The binder covers a mostly helical surface on a bacterial transcriptional regulator of the BolA family, taking in two helical stretches and the loops beside them. It is an antibody Fv with a heavy chain (HC) and a light chain (LC), each numbered sequentially. Every structure and every effect on binding described here is computed rather than measured.

Target: MAMQAQEIEDLIRAEFPNAKITITDLAGDGNHYAAEVIDESFKGKNRVQQQRAVYAALKGKMDGSNGELHALALTTKAPD

Starting design: VH: EVQLEQSGAELMKPGASVKISCKATGYSITTYAMEWIKQRPGHSLEWIGEILVRSGKTYYNEKVKGKVTFTADASSNTAYMQLSSLTSEDSAVYYCARRNYLGTYWGQGTTLTVSS VL: DIELTQSPATLSVTPGDSVSLSCRASQSISDLLHWYQQKSHESPRLLIKYADELMSGIPSRFSGSGSGTDFTLSINSVETEDFGVYFCQQIKQSPRTFGGGTKLDIK

Backbone model:
């Protein structure tokens, strides 16, 4: 049940329409991604809060095992 | 300003199909997901699903799979929900909603009554 | 599916009272919970996102707290416009389920 990079970006942008989003297919395998999400709404939030909000944007559509956390390496920050 | 205007109330017979519209003004529906929510009298809100209008990708609550179809028309800035094979259990108010991290906008609701 | 249990089902108060409404999740949802207000014959209005983030334009007498499985919506000094039904919704996973609601009635 792998999700394509464009679908990941689309889900995140639907929640954070002004975010700068970069999705990288790690090792080109279509199964493991890194995502960087930069958004103004992250100001004043710690990284746990920011990352939970991005995972919520995916609405559990990534696989529901511990492997899901390893399938998406997530970096979040406020713009600067 | 963002506004979602839904089509008017429907009175339908069992077995029929109905299409409820949700026209957006103040933004392009291709920018955000559109969600659909059902509320039967005396019941809580039920999430039906969503469409990512940009990609056309749809996500349905498994409990309504095969009952509901989402579509959208970017040129008219309108999202649609079709319900098929109507039964009395489909009698409810149906809402479209646009939600994101920044805010939430709901349509005014469309009342569907299915009676023999 | 993640089940949300709201209590009490009905809460009768006099304007000026302070109240707390409970929402409990069947599994941990972190802070991924929204609170809505629905007045008679109206669509729901988002009050609080992510358990404790008050939406713009919502009076400061509303606040939210909680994480994990137990969440609270608090209204300090209820006003007449606050009567209606309050729903919680989890946004951790699909389907994004709602609680059964708490009706806030005038005493």
């Amino acid at each position: 049940m792998a999700m394509q990079a464009q679908e990941i970006e689309d889900l995140i942008r639907a929640e954070f329409p002004n975010a700068k989003i970069t999705i990288t297919d790690l090792a080109g395998d279509g199964n493991h991604y890194a995502a960087e999400v930069i958004d103004e709404s992250f100001k004043g939030k710690n990284r746990v809060q920011q990352q939970r909000a991005v995972y919520a944007a995916l609405k559990g559509k990534m696989d529901g095992s511990n492997g899901e956390l390893h399938a998406l390496a997530l970096t979040t920050k406020a713009p600067d | 300003e963002v506004q979602l205007e839904q089509s008017g109330a429907e009175l339908m017979k069992p077995g029929a199909s109905v299409k409820i519209s949700c026209k957006a003004t103040g933004y392009s529906i291709t920018t955000y997901a559109m969600e659909w929510i059902k509320q039967r009298p005396g019941h809580s809100l039920e999430w039906i699903g969503e469409i990512l209008v940009r990609s056309g990708k749809t996500y349905y609550n498994e409990k309504v799979k095969g009952k509901v179809t989402f579509t959208a028309d970017a040129s008219s800035n309108t999202a649609y929900m079709q319900l098929s094979s109507l039964t009395s259990e489909d009698s409810a108010v149906y809402y479209c909603a646009r939600r994101n991290y920044l805010g939430t906008y709901w349509g005014q609701g469309t009342t569907l009554t299915v009676s023999s | 599916d993640i089940e949300l249990t709201q209590s009490p089902a009905t809460l009768s108060v006099t304007p000026g009272d302070s109240v707390s409404l409970s929402c409990r999740a069947s599994q941990s949802i972190s802070d991924l919970l929204h609170w809505y207000q629905q007045k008679s014959h109206e669509s729901p209005r988002l009050l609080i996102k992510y358990a404790d983030e008050l939406m713009s334009g919502i009076p400061s007498r509303f606040s939210g707290s909680g994480s994990g499985t137990d969440f609270t919506l608090s209204i300090n000094s209820v006003e007449t416009e606050d009567f209606g039904v309050y729903f919680c919704q989890q946004i951790k996973q699909s389907p994004r389920t709602f609680g059964g609601g708490t009706k806030l009635d005038i005493k």

Each round mutates the working design, the best so far. Binder residues are marked HC or LC; all others belong to the target.

Round 1. What follows from LC D31L, I91S and R96N?

Prediction: The set is expected to hurt and is dropped. Originally, LC D31 in CDR-L1 forms a salt bridge with target R52, while in CDR-L3, LC I91 grazes A56 and LC R96 lies against the like-charged K59. The variant has no reliable pose. Leucine cannot keep the salt bridge, but the three effects cannot be separated.

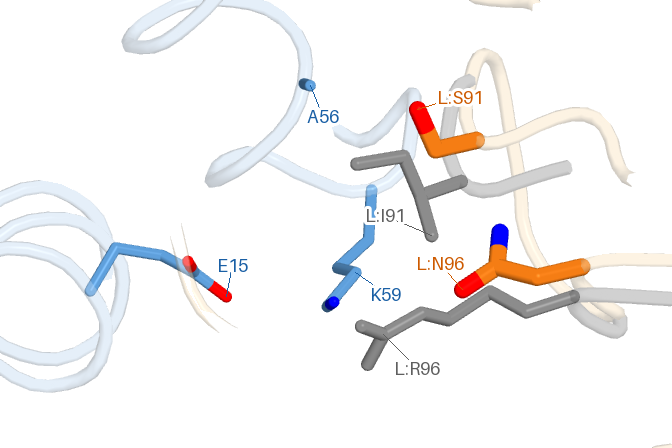
LC R96N and I91S near target E15, A56 and K59, with old side chains gray, new ones orange and target residues blue. In every panel, a dashed line is a polar contact in that particular model; only those that persist from model to model count as bonds in the text.

Round 2. How do HC Y32A with LC Y50P and R96Q compare?

Prediction: They score about level, and the working design stays. In CDR-H1, alanine gives up HC Y32's packing on target P17. In CDR-L2, proline loses LC Y50's contact with A53. LC Q96 only brushes K59, removing a repulsion, although HC R99 now approaches that lysine. A new hydrogen bond from HC S55 to D10 may offset some lost packing.

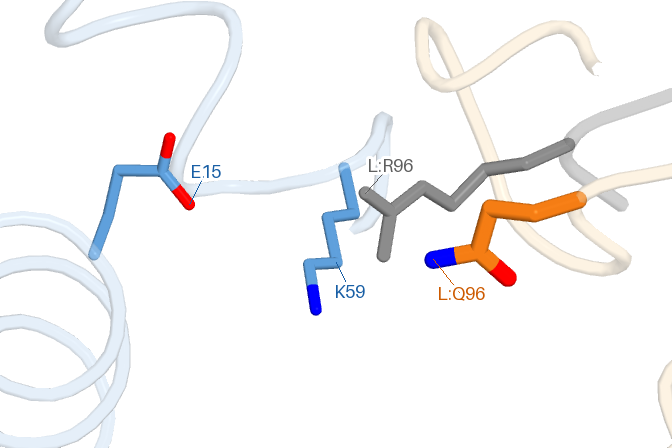
LC R96Q with target E15 and K59.

Round 3. What happens with HC A33L and E50P plus LC L32N?

Prediction: This variant scores below the working design and is set aside. HC A33 only skims target A14, but HC E50 in CDR-H2 pairs with K59, and LC L32 packs against R52 and A56. No dependable pose emerges. Losing an acid and a hydrophobic contact could explain this, as could proline's constraint on the backbone.

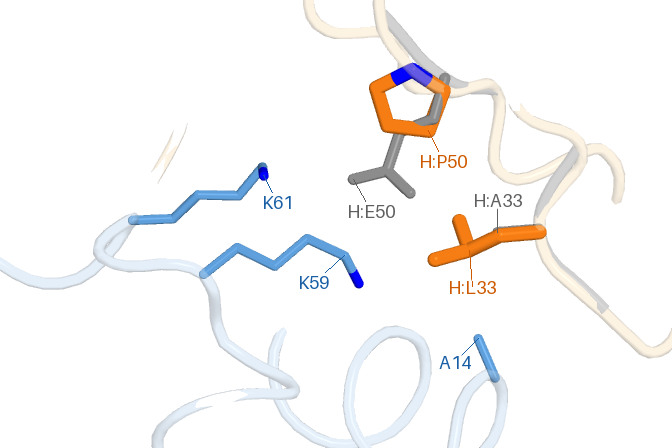
HC A33L and E50P, overlaid on the earlier pose, with target A14, K59 and K61.

Round 4. Do HC T31L with LC D31T and R96W change the picture?

Prediction: Little difference is expected, so they are not adopted. HC L31 stays in light contact with target R13 and P17. LC T31 replaces the salt bridge to R52 with a hydrogen bond, and LC E53 picks up a salt bridge there, perhaps compensating. LC W96 packs on K59 without arginine's repulsion, yet the set brings no net gain.

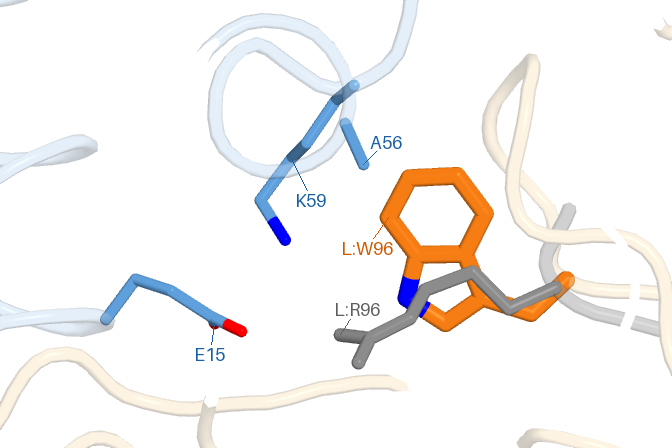
LC R96W beside target E15, A56 and K59.

Round 5. What about HC E35D and E50G?

Prediction: The pair is expected to hurt badly and is discarded. HC E35 has no lasting target contact, whereas HC E50 both packs and pairs with target K59. The variant cannot be placed with confidence. Glycine removes that acidic side chain altogether, echoing round 3, though shortening HC E35 could also disturb the antibody internally.

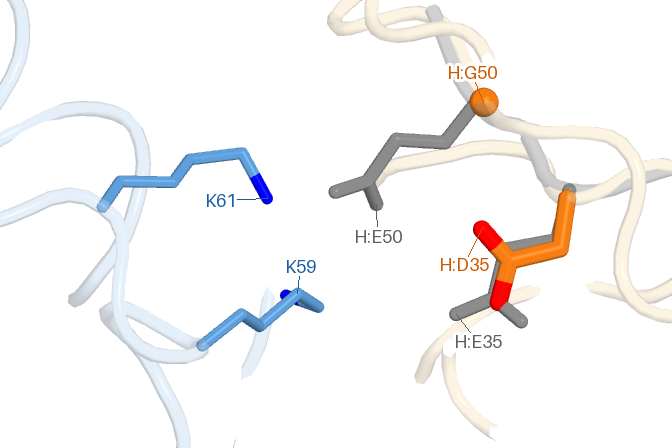
HC E50G and E35D, overlaid on the earlier pose, with target K59 and K61.

Round 6. How does the design respond to HC R99A with LC Y50R and R96T?

Prediction: It scores below the working design, which is retained. HC R99 in CDR-H3 is only lightly in touch with target A14 and E15, LC Y50 rests on A53, and LC R96 meets K59. The new pose is uncertain. Arginine at LC 50 would bring positive charge near R52, a possible but unproven cause.

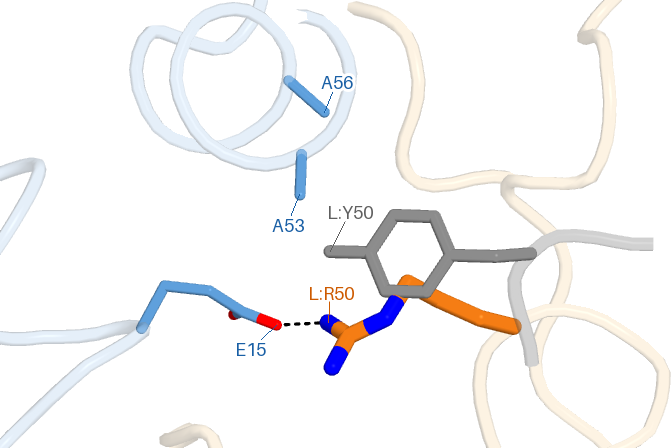
LC Y50R with target E15, A53 and A56.

Round 7. Where do HC Y32K with LC Y50F and E53V lead?

Prediction: The result scores far below the working design and is left behind. Before mutation, the HC and LC tyrosines contact target P17 and A53 respectively, and LC E53 pairs with K45. No convincing pose remains. Since round 2 tolerates replacing both tyrosines, the lost acid or the added lysine seems the likelier problem.

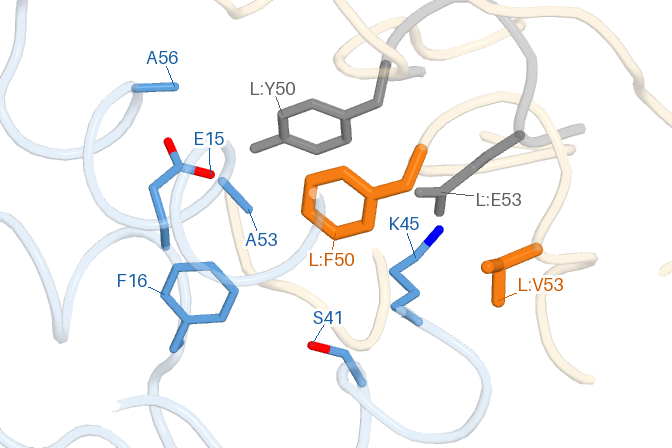
LC Y50F and E53V with target E15, F16, S41, K45, A53 and A56.

Round 8. What is the effect of HC Y32R and Y59L with LC D31N?

Prediction: They are expected to hurt greatly and are not kept. HC Y59 in CDR-H2 hydrogen-bonds to target E7 and packs on L11 and K61; leucine lacks its hydroxyl. Asparagine removes the LC charge facing R52, and HC 32, beside P17, again turns positive. With no trustworthy pose, any of these could be responsible.

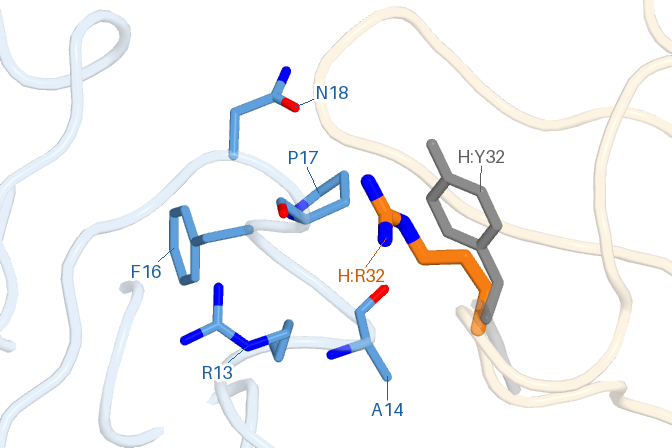
HC Y32R, overlaid on the earlier pose, with target R13, A14, F16, P17 and N18.

Round 9. How do LC S30D, L32F and Q93S fare?

Prediction: Together they score below the working design and go no further. LC S30 packs against target R52, but aspartate makes no stable contact despite its complementary charge. LC F32 retains leucine's contacts with R52 and A56, and LC S93 remains peripheral. Elsewhere, packing on P17 and A53 thins, and HC R99 pairs with E15 but nears K59. No single cause stands out.

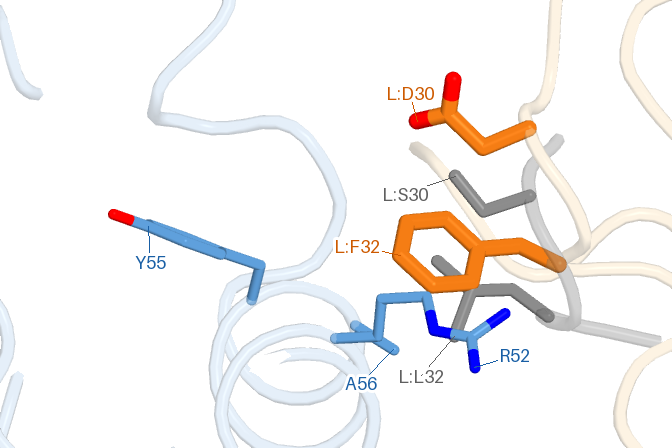
LC L32F and S30D with target R52, Y55 and A56.

Round 10. What comes of LC L32M and E53Y?

Prediction: The pair scores well below the working design and is rejected. Flexible methionine replaces the leucine against target R52 and A56, and tyrosine removes the charge that pairs with K45. The pose is unresolved. As in round 7, a large drop accompanies loss of LC E53, suggesting that this acid matters.

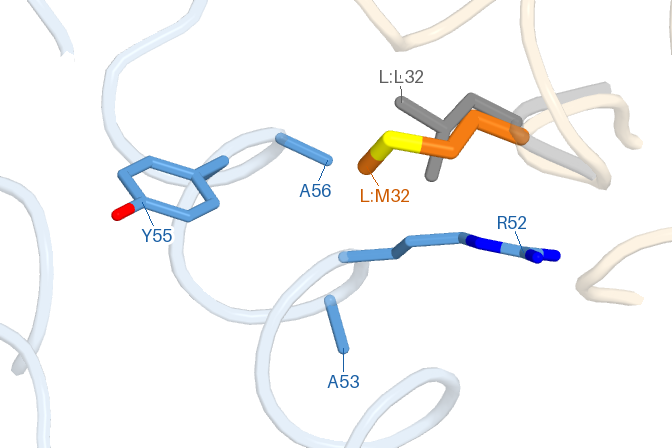
LC L32M, overlaid on the earlier pose, with target R52, A53, Y55 and A56.

Round 11. What do HC A33F and L102I with LC L32F do?

Prediction: They are expected to help, and all enter the working design. Where alanine hardly reaches target A14, HC F33 packs on L11, A14 and K59, taking over L11 from HC L52 and Y59. HC I102 keeps the P17 contact, LC F32 holds R52, and HC N100 gains a hydrogen bond to the A14 backbone. The HC ring plausibly fills a hydrophobic gap, although the leucine in round 3 shows that added bulk is no guarantee.

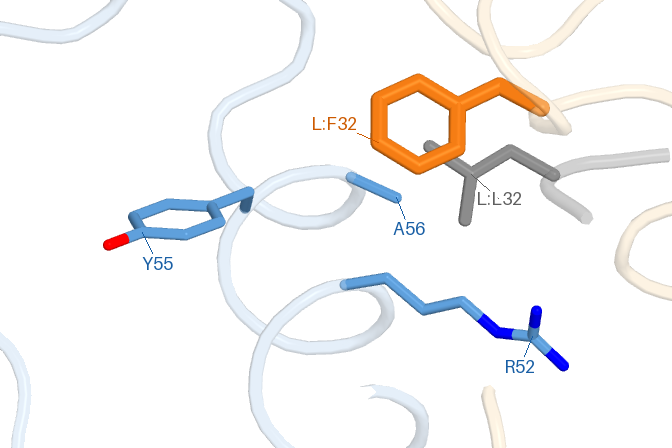
LC L32F with target R52, Y55 and A56.

Round 12. How do LC Y50L and M55E perform?

Prediction: This pair scores above the working design and is carried forward. LC Y50 packs on target R52, A53 and A56. Leucine keeps R52 and A53, and its backbone hydrogen-bonds to R52, suggesting a better fit against this helix. LC 55 makes no persistent contact either way, so contacts do not reveal its share.

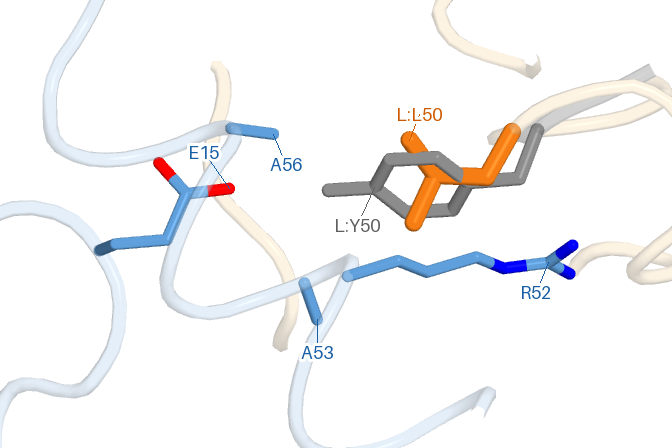
LC Y50L with target E15, R52, A53 and A56.

Round 13. What results from HC F33E, K57Y and N100R?

Prediction: These are expected to hurt, so the working design stands. The pose shifts as HC E33 trades hydrophobic packing for a salt bridge with target K61. HC Y57 packs on E7 and D10 but loses lysine's salt bridge to E7. HC R100 loses the A14 hydrogen bond, and HC Y101 loses its backbone pairing with E15. The new contacts apparently do not repay these losses.

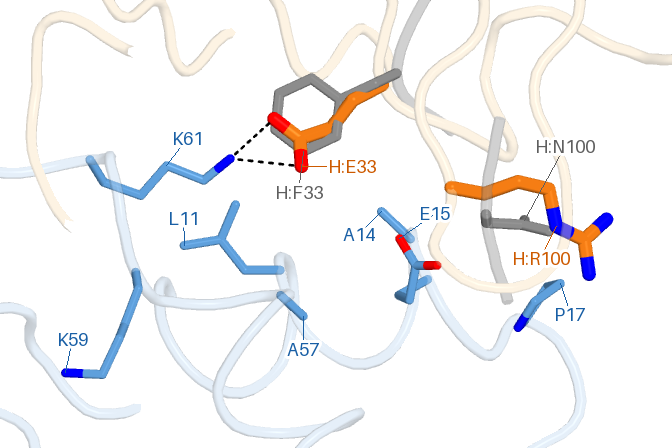
HC F33E and N100R with target L11, A14, E15, P17, A57, K59 and K61.

Round 14. How do HC L52T, N100Q and Y101F turn out?

Prediction: They score far below the working design and are abandoned. HC L52 makes only glancing contact, but HC N100 bonds to the target A14 backbone, and HC Y101 hydrogen-bonds to E15 while packing on F16, S41 and A53. No credible pose is found. Glutamine's extra length or the missing hydroxyl may upset CDR-H3, though the listed HC Y101 hydrogen bonds use its backbone.

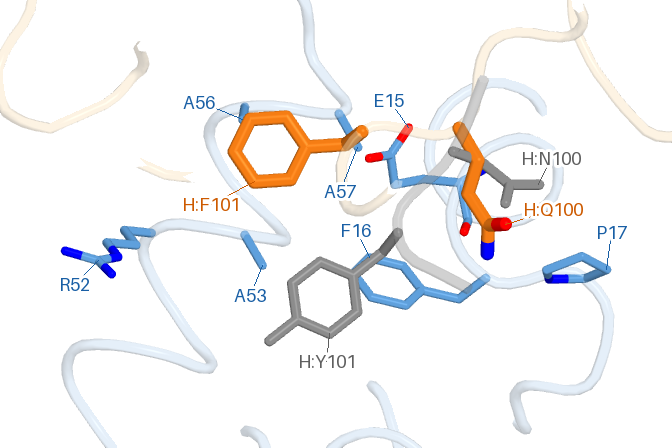
HC Y101F and N100Q, overlaid on the earlier pose, with target E15, F16, P17, R52, A53, A56 and A57.

Round 15. What happens with HC N100S plus LC I29V and K92I?

Prediction: The set is expected to help and is adopted. HC S100 hydrogen-bonds to the backbone of target E15 as well as A14. A short polar group may suit this spot, given the results with arginine and glutamine. LC 29 stays out of steady contact, and LC I92 gives up a salt bridge with D63. HC T31 now packs on R13 and P17, while HC F33 and E50 move from K59 to K61. The credit cannot be divided among the mutations.

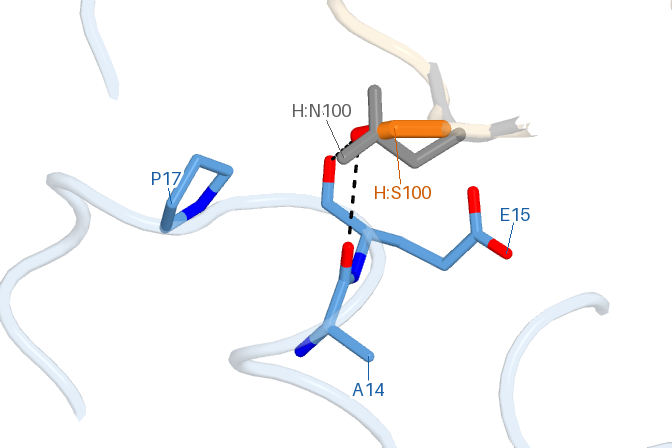
HC N100S with target A14, E15 and P17.

This working design is the best overall, scoring far above the start with a confidently predicted interface. It carries HC A33F, N100S and L102I, and LC I29V, L32F, Y50L, M55E and K92I.

Final design: VH: EVQLEQSGAELMKPGASVKISCKATGYSITTYFMEWIKQRPGHSLEWIGEILVRSGKTYYNEKVKGKVTFTADASSNTAYMQLSSLTSEDSAVYYCARRSYIGTYWGQGTTLTVSS VL: DIELTQSPATLSVTPGDSVSLSCRASQSVSDFLHWYQQKSHESPRLLIKLADELESGIPSRFSGSGSGTDFTLSINSVETEDFGVYFCQQIIQSPRTFGGGTKLDIK

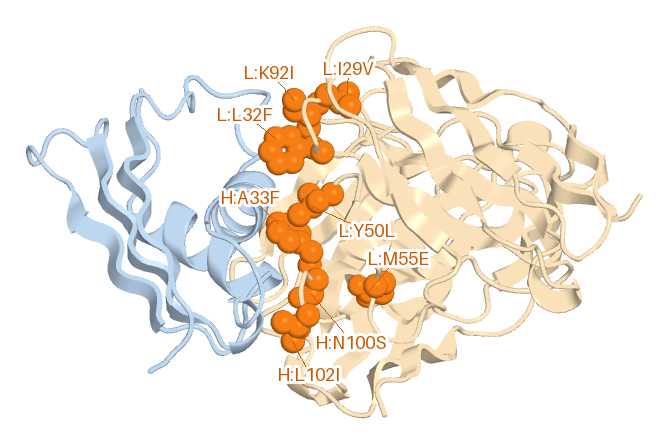
The final complex, with the target pale blue, the binder pale orange and side chains that differ from the start as orange spheres.

For this target, the predictions favor hydrophobic packing bordered by complementary charges. They favor an aromatic ring at HC 33 over target L11 and A14, a short hydrogen-bonding residue at HC 100, and tyrosine at HC 101 against E15, F16, S41 and A53. HC Y32 and I102 cover P17. On the other helical stretch, LC L50 meets R52 and A53, while LC F32 meets Y55, A56 and K59.

Around that core, the models favor acids at LC 31, 52 and 53 facing target R52 and K45, an acid at HC 50 for K59 or K61, and lysine at HC 57 for E7. They disfavor sets that remove HC E50 or LC E53, put positive charge at HC 32 or LC 50, or lengthen HC 100. Because every round combines mutations, these preferences remain inferences about predicted binding.